# A nanobody against a Meiothermus PIN-family protein

The target was a putative toxin-antitoxin system toxin component of the PIN family, from Meiothermus.

Target sequence: MRVVLDTNIYISTLIAPASRVARVYWAWRSGQFTLLTSRAQLAELRRVSRYAKFKDIIRPAQAGAMINTLKARAELVPHGKAKPLSQDTDDDLILLIATEGKANYLVSLDEEHVLSLKKVGKTRIIRPEQLMKLLE

Starting nanobody, numbered sequentially and not by an antibody scheme: QVQLVESGGGLVQAGGSLRLSCGASGTDFEAYAMGWYRQASGKQRELVASIRNDGSTNYADSVKGRFTISRDNAKNTVYLQMNSLKPEDTAVYYCKAVGLVGGGWYDYWGQGTQVTVSS

All structures and effects on binding described here were computed predictions, and none was measured.

## CDR1 and the CDR3 loop

The first trial, E30P in CDR1, was predicted to bind worse than the starting design. The binder's Glu30 had formed a salt bridge with Arg20 of the target, whereas proline found no lasting partner. The change thus removed a charge pair and put nothing in its place, and the proline ring may also have restricted the loop's backbone. The starting sequence remained the working design.

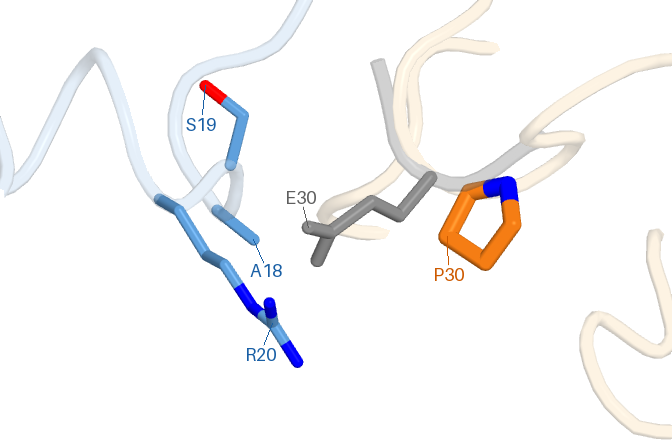
E30P is shown beside target Ala18, Ser19 and Arg20, with the old side chain in gray, the new one in orange and the target's residues in blue. Dashes in these pictures mark polar contacts in a single prediction; a bond that most other predictions lack is treated as absent in the text.

K96H/G99Y/L100F, all in CDR3, also gave worse predicted binding and was dropped. Lys96 had donated a hydrogen bond to the backbone of target Lys53, which the shorter histidine only grazed, and the binder's Trp105 lost its own backbone hydrogen bond to that lysine. Tyr99, like the glycine before it, made no stable contact, while Phe100 lay against target Asn8 and Leu109 as leucine had. The looser hold on Lys53 was a possible cause, but the three changes were not separated.

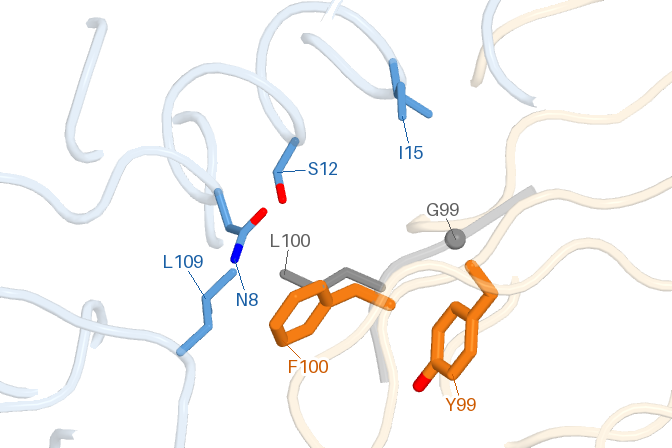
L100F and G99Y are shown with target Asn8, Ser12, Ile15 and Leu109.

## The target loop from Ala16 to Ser19

With N53S/D107W, predicted binding was about the same, and the working design stood. In CDR2, Ser53 preserved the asparagine's hydrogen bond to the backbone of target Ala18 and its contact with Ala16, though it no longer packed against Ala18. In CDR3, Trp107 leaned on target Lys53, which aspartate had scarcely reached. Meanwhile the binder's Lys96 and Trp105 lost their hydrogen bonds to that lysine, and Val98 left target Phe54. Gains and losses may have cancelled.

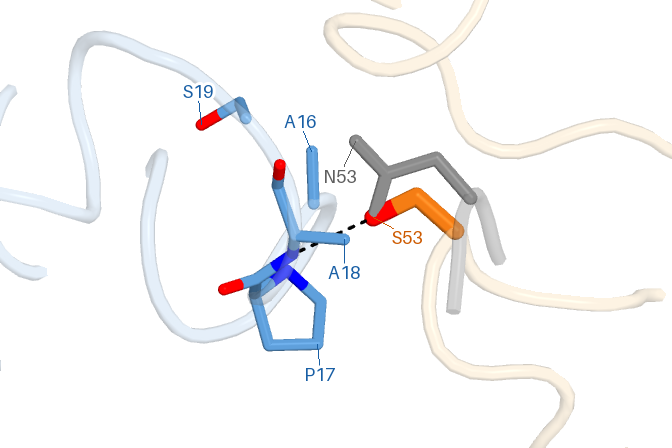
N53S is shown against the target loop of Ala16, Pro17, Ala18 and Ser19.

E30M was predicted to bind better and entered the working design. Methionine gave up the salt bridge to target Arg20 and rested on Ala18 instead; elsewhere, the hydrogen bond from binder Lys96 to target Lys53 disappeared. Since proline had lost the same salt bridge, that charge pair was evidently dispensable. The likely difference was that a flexible, nonpolar side chain could reach the alanine's methyl group and supply a replacement contact.

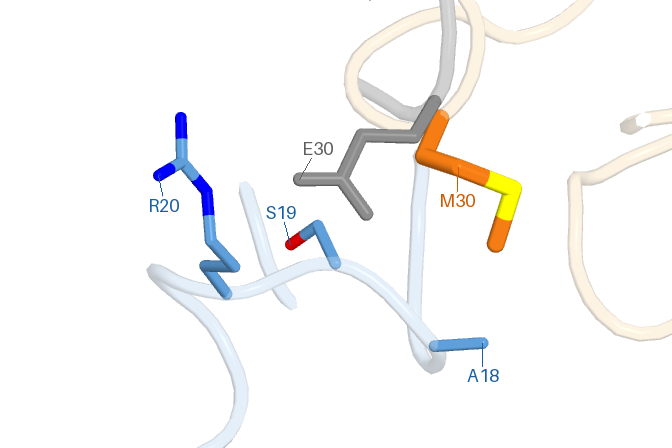
E30M is shown near target Ala18, Ser19 and Arg20.

The next trial, N53D/D107S, left predicted binding essentially unchanged and was not kept. Asp53 retained the asparagine's contacts, adding packing against target Pro17 and a hydrogen bond to the backbone of Ser19. A carboxylate is well suited to accepting hydrogen bonds from the amide groups of a loop. Ser107 lost the aspartate's marginal contact with target Lys53. Either the added contacts were worth little, or the second change offset them.

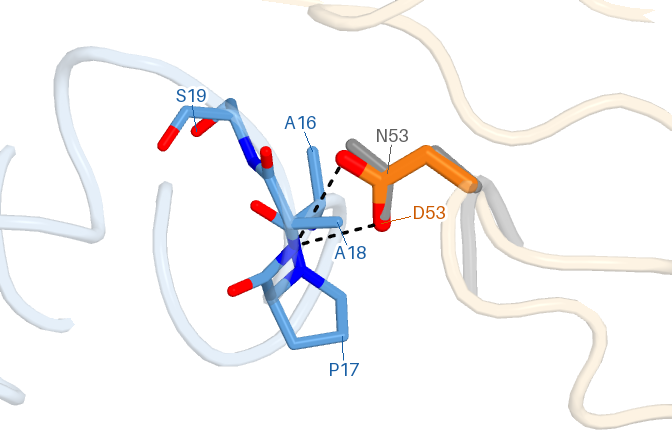
N53D is shown with target Ala16, Pro17, Ala18 and Ser19.

Y32F/R52N/D107L was predicted to bind far worse and was discarded. Arg52 in CDR2 had stretched across target Ile15, Pro17 and Ile57 and hydrogen-bonded to the backbone of Leu14, using both its long aliphatic stem and its polar tip. Asparagine only brushed these residues. Phe32 stayed at the margin near target Ala16, Leu107 gained contact with target Lys53, and the binder's Gly103 lost its backbone hydrogen bond to target Asn8. Removal of the arginine was the most plausible cause, although it was never tested alone.

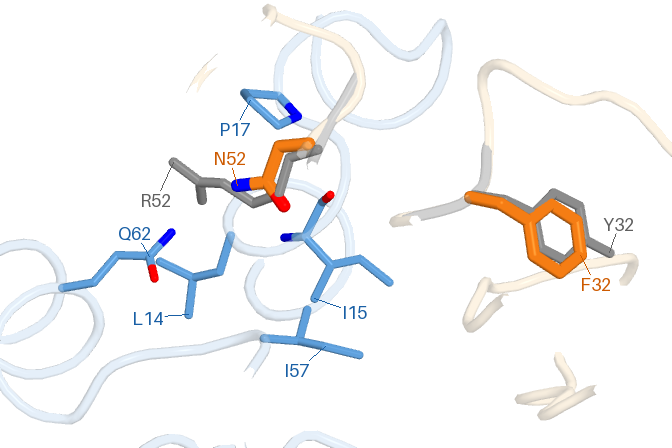
R52N and Y32F are shown with target Leu14, Ile15, Pro17, Ile57 and Gln62.

The single change D54F likewise made predicted binding far worse, so aspartate stayed. Asp54 had sat against target Pro17, but phenylalanine made only glancing contact with Pro17 and Ala18. So small a loss of contact did not explain so large an effect. Aspartate followed by glycine often stabilizes a tight turn, and it may have done so here in CDR2.

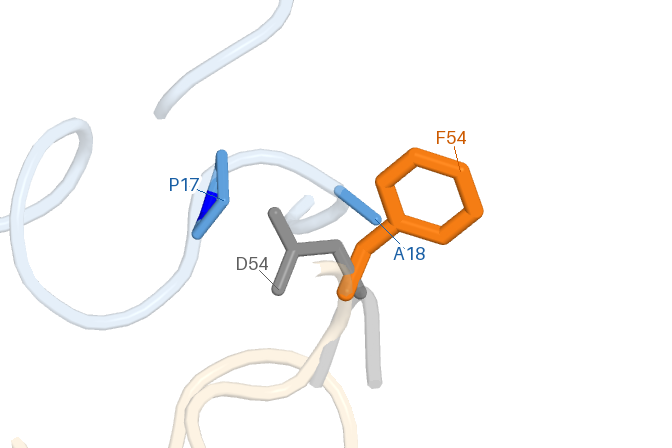
D54F is shown next to target Pro17 and Ala18.

## The surface around Asn8 and the neighbouring loop

For N53S/V98G/W105H, predicted binding was far worse, and the nanobody could no longer be placed reliably on the target. In the working design, which was retained, Val98 covered target Phe54 and Ile57, while Trp105 hydrogen-bonded to target Asn8 and lay across Asn8, Ile11, Ser12, Ile15 and Phe54. Glycine and the smaller, more polar histidine would offer this largely hydrophobic patch much less surface. Because Ser53 had been tolerated earlier, the two CDR3 changes were the likelier cause.

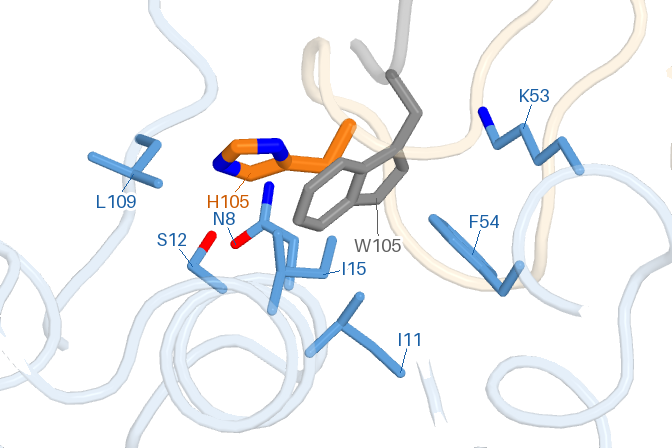
W105H is shown with target Asn8, Ile11, Ser12, Ile15, Lys53, Phe54 and Leu109.

G103V made no appreciable difference to predicted binding and was not adopted. This CDR3 position bonded to target Asn8 through its backbone, an interaction that valine preserved while adding contact with target Asp110. There was evidently room for a side chain, but a nonpolar group beside a carboxylate probably had little to gain.

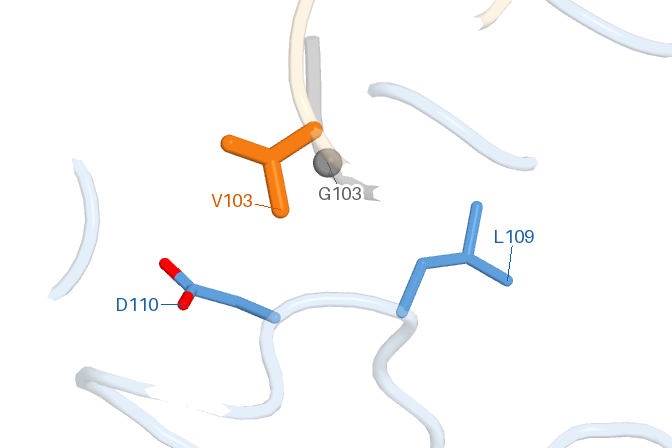
G103V is shown beside target Leu109 and Asp110.

N53K, too, was predicted to bind about as well as the working design, which stayed as it was. Lysine lost the asparagine's hold on target Ala18 and only skimmed Ala16. The binder also lost a salt bridge from Asp28 to target Arg20, the contact of Met30 with target Ala18, and the hydrogen bond from Ser50 to target Asp56. In exchange, its Tyr32 settled against target Ser12 and Ile15, hydrogen-bonding to the serine. The even result probably reflected this compensating rearrangement.

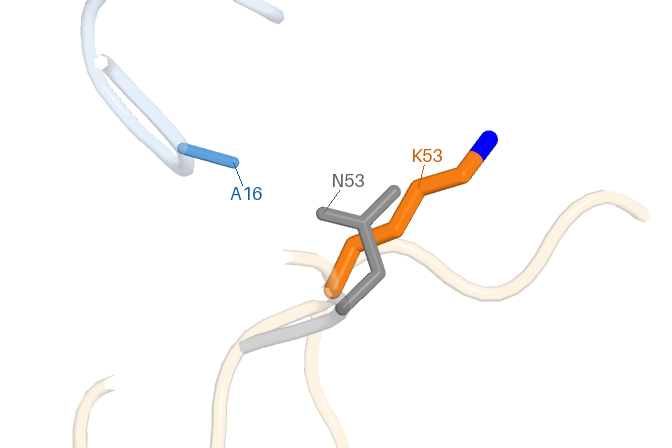
N53K is shown near target Ala16, with the old binder laid onto the new pose.

N53L/G103Y was predicted to bind far worse, yielded no trustworthy complex and was dropped. The side chain of Leu53 could not hydrogen-bond to the backbone of target Ala18 as asparagine could, and tyrosine might have crowded the place where Gly103 bonded to target Asn8. Both positions had accepted other residues, however, and lysine had lost the Ala18 bond without penalty, so the cause remained uncertain.

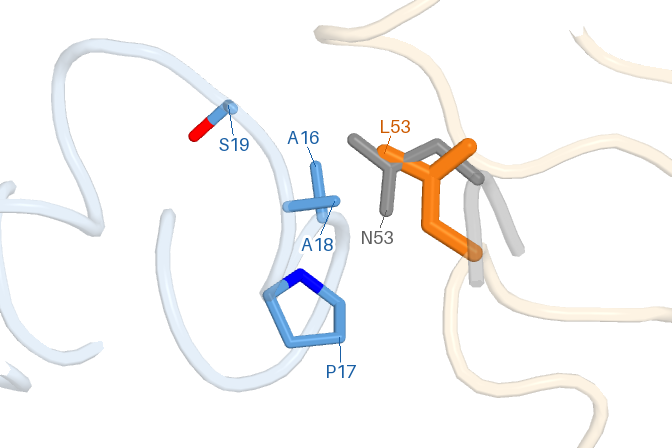
N53L is shown with the target loop from Ala16 to Ser19.

## The target loop around Asp56 and Ile57

Predicted binding was again far worse with S50H/N53Y, and neither change was kept. The small Ser50 of CDR2 had hydrogen-bonded to the backbone of target Asp56; histidine instead pressed against Asp56 and Ile57. Tyr53 lay on target Pro17 and Ala18 without the asparagine's hydrogen bond. The binder's Arg52 switched its hydrogen bond from target Leu14 to Ile57 and met Arg59, while Met30 and the framework residue Tyr37 lost their packing. The two rings appeared to have displaced neighbours that already fitted.

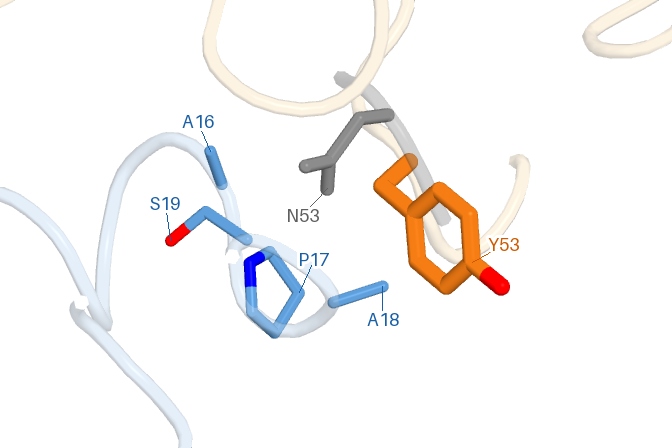
N53Y is shown against target Ala16, Pro17, Ala18 and Ser19.

S50D alone was predicted to bind far worse, and serine was retained. Aspartate gained a salt bridge to target Arg59 but lost the bond to the Asp56 backbone. Once more, the binder's Tyr37 stopped packing against Asp56 and Met30 left target Ala18, and new contacts from Ala33, Arg52 and Lys96 did not compensate. A carboxylate cannot donate a hydrogen bond as a hydroxyl does, and placing one near the acidic Asp56 probably cost more than the salt bridge returned.

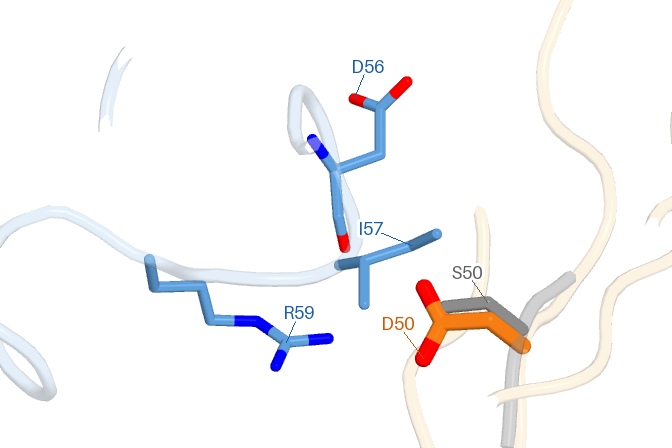
S50D is shown with target Asp56, Ile57 and Arg59.

A33Y/V98Y/G102Y gave far worse predicted binding and was also set aside. Tyr33 kept the alanine's contact with target Ile57 and bonded to the backbone of Asp56. Tyr98 added target Ile15 to the valine's contacts, and Tyr102 found no steady partner where glycine had grazed target Leu109. However, the binder's Ser50 and Tyr37 both lost their hydrogen bonds to Asp56, and Tyr37 its packing as well. As in the two preceding trials, a large decline accompanied disturbance around Asp56, suggesting that the original arrangement there mattered.

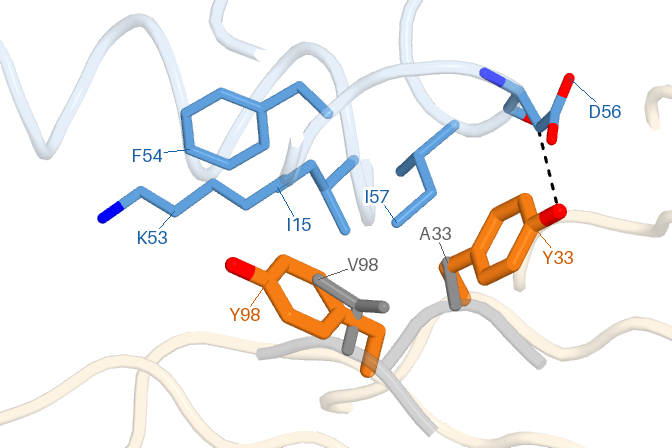
V98Y and A33Y are shown with target Ile15, Lys53, Phe54, Asp56 and Ile57.

## The patch around Ile15 and Phe54, and the interface rim

N58R/W105F was predicted to bind better, and both changes joined E30M in the working design. Asn58 in CDR2 had hardly reached the target, whereas arginine lay along target Asp56 and Arg59 and hydrogen-bonded to the backbone of Lys55, at the price of bringing its charge near Arg59. Phe105 lost the tryptophan's hydrogen bond to target Asn8, but covered the same residues and formed a backbone hydrogen bond to target Lys53. A plain aromatic ring thus seemed sufficient for this patch, though the gain could not be assigned to either change.

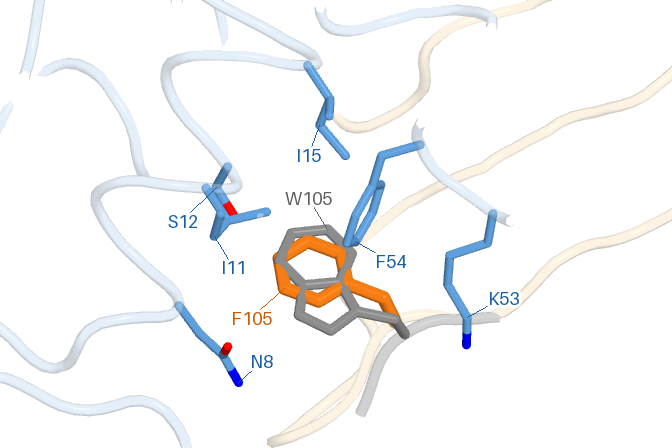
W105F is shown among target Asn8, Ile11, Ser12, Ile15, Lys53 and Phe54.

With N53D/R58M/V98L, predicted binding was better again, and all three changes were carried forward. Asp53 once more added contact with target Pro17 and a hydrogen bond to the Ser19 backbone. Met58 gave up the bond to target Lys55 but removed the close pairing of positive charges, and it lay against Asp56, Ile57 and Arg59. Leu98 kept the valine's contact with target Phe54 and exchanged Ile57 for Ile15 and Lys53. Since N53D had brought no gain alongside D107S, the two nonpolar changes may have contributed more, but neither was isolated.

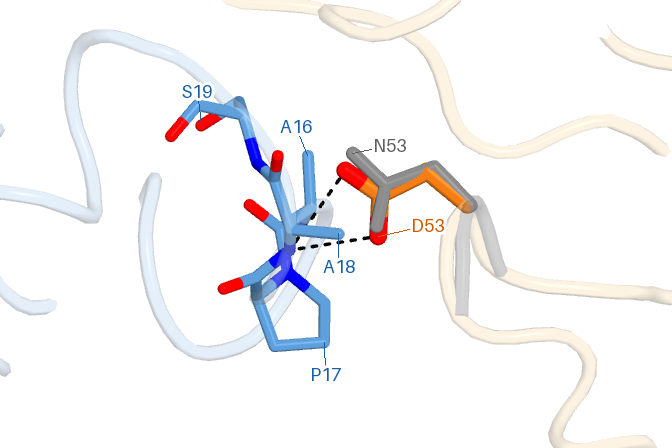
N53D is shown facing target Ala16, Pro17, Ala18 and Ser19.

S50R/T57N/L100K was predicted to bind worse and was not kept. Arg50 bonded to the backbone of target Ile57 as well as Asp56, but put a positive charge near target Arg59, and the binder's Met58 lost its contacts with Ile57 and Arg59. Asn57 lost the threonine's faint contact with target Arg59, and Lys100 kept the leucine's contacts with target Asn8 and Leu109 but not Ser12. The binder's Arg52 gained hydrogen bonds, and Leu98 shifted from target Lys53 to Ile57. Repulsion and lost packing plausibly outweighed the added bonds.

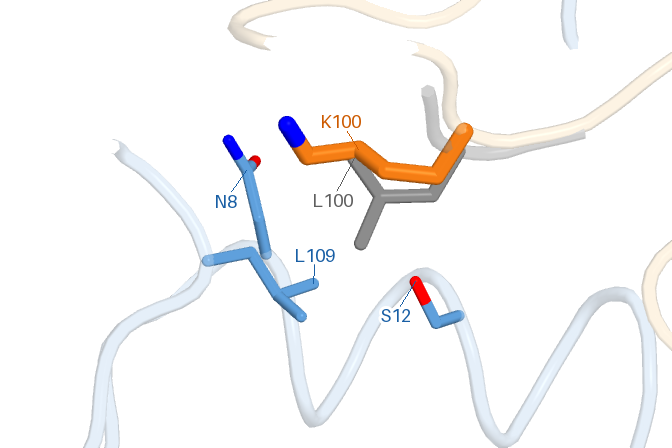
L100K is shown with target Asn8, Ser12 and Leu109.

G103D left predicted binding about the same, and glycine stayed. The backbone hydrogen bond to target Asn8 persisted, the aspartate touched target Asp110 despite their like charges, and the binder's Leu98 lost contact with target Lys53. Together with the valine result, this suggested that a modest side chain here mattered little while the backbone bond survived.

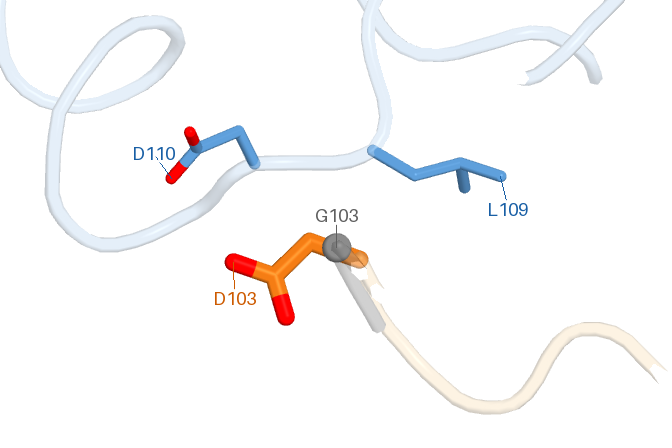
G103D is shown next to target Leu109 and Asp110.

## The interface as a whole

The best design carried E30M/N53D/N58M/V98L/W105F. It was predicted to bind far better than the starting nanobody, and its interface was modelled with confidence.

Final sequence: QVQLVESGGGLVQAGGSLRLSCGASGTDFMAYAMGWYRQASGKQRELVASIRDDGSTMYADSVKGRFTISRDNAKNTVYLQMNSLKPEDTAVYYCKALGLVGGGFYDYWGQGTQVTVSS

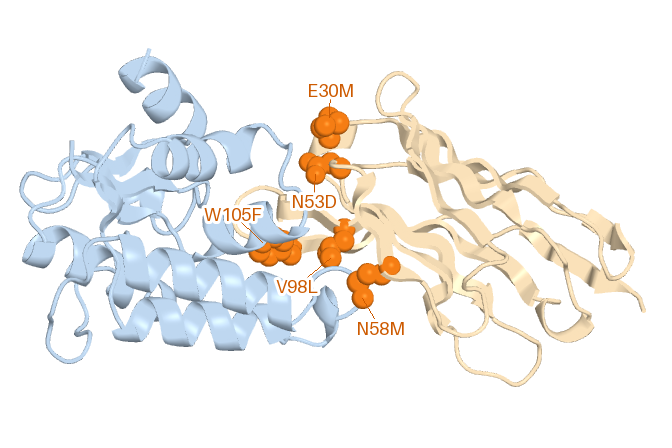
The final complex is shown with the target in pale blue, the binder in pale orange and the side chains that differ from the start as orange spheres.

The predictions favored a binder that covered the target's patch around Ile11, Ile15 and Phe54 with nonpolar CDR3 side chains: an aromatic ring at 105 and a medium aliphatic residue at 98, flanked by Leu100 against target Leu109. The backbone at binder position 103 held target Asn8, and Asp107 paired with target Lys53. Along the target stretch from Leu14 to Ser19, they favored the long Arg52, a small hydrogen-bond acceptor such as Asp53, an unaltered Asp54 and the flexible, nonpolar Met30. Around target Asp56 and Ile57, they favored the small Ala33 and Ser50, the framework residues Tyr37 and Leu47, and a long, uncharged side chain at 58.

The predictions disfavored proline at 30, phenylalanine at 54 and aspartate at 50. On the less direct evidence of combined changes, they also disfavored shortening Arg52, stripping nonpolar surface from 98 and 105, leucine or tyrosine at 53, and bulk at 33 or 50. Added contacts did not improve predicted binding when they came at the expense of the existing hold on target Asp56.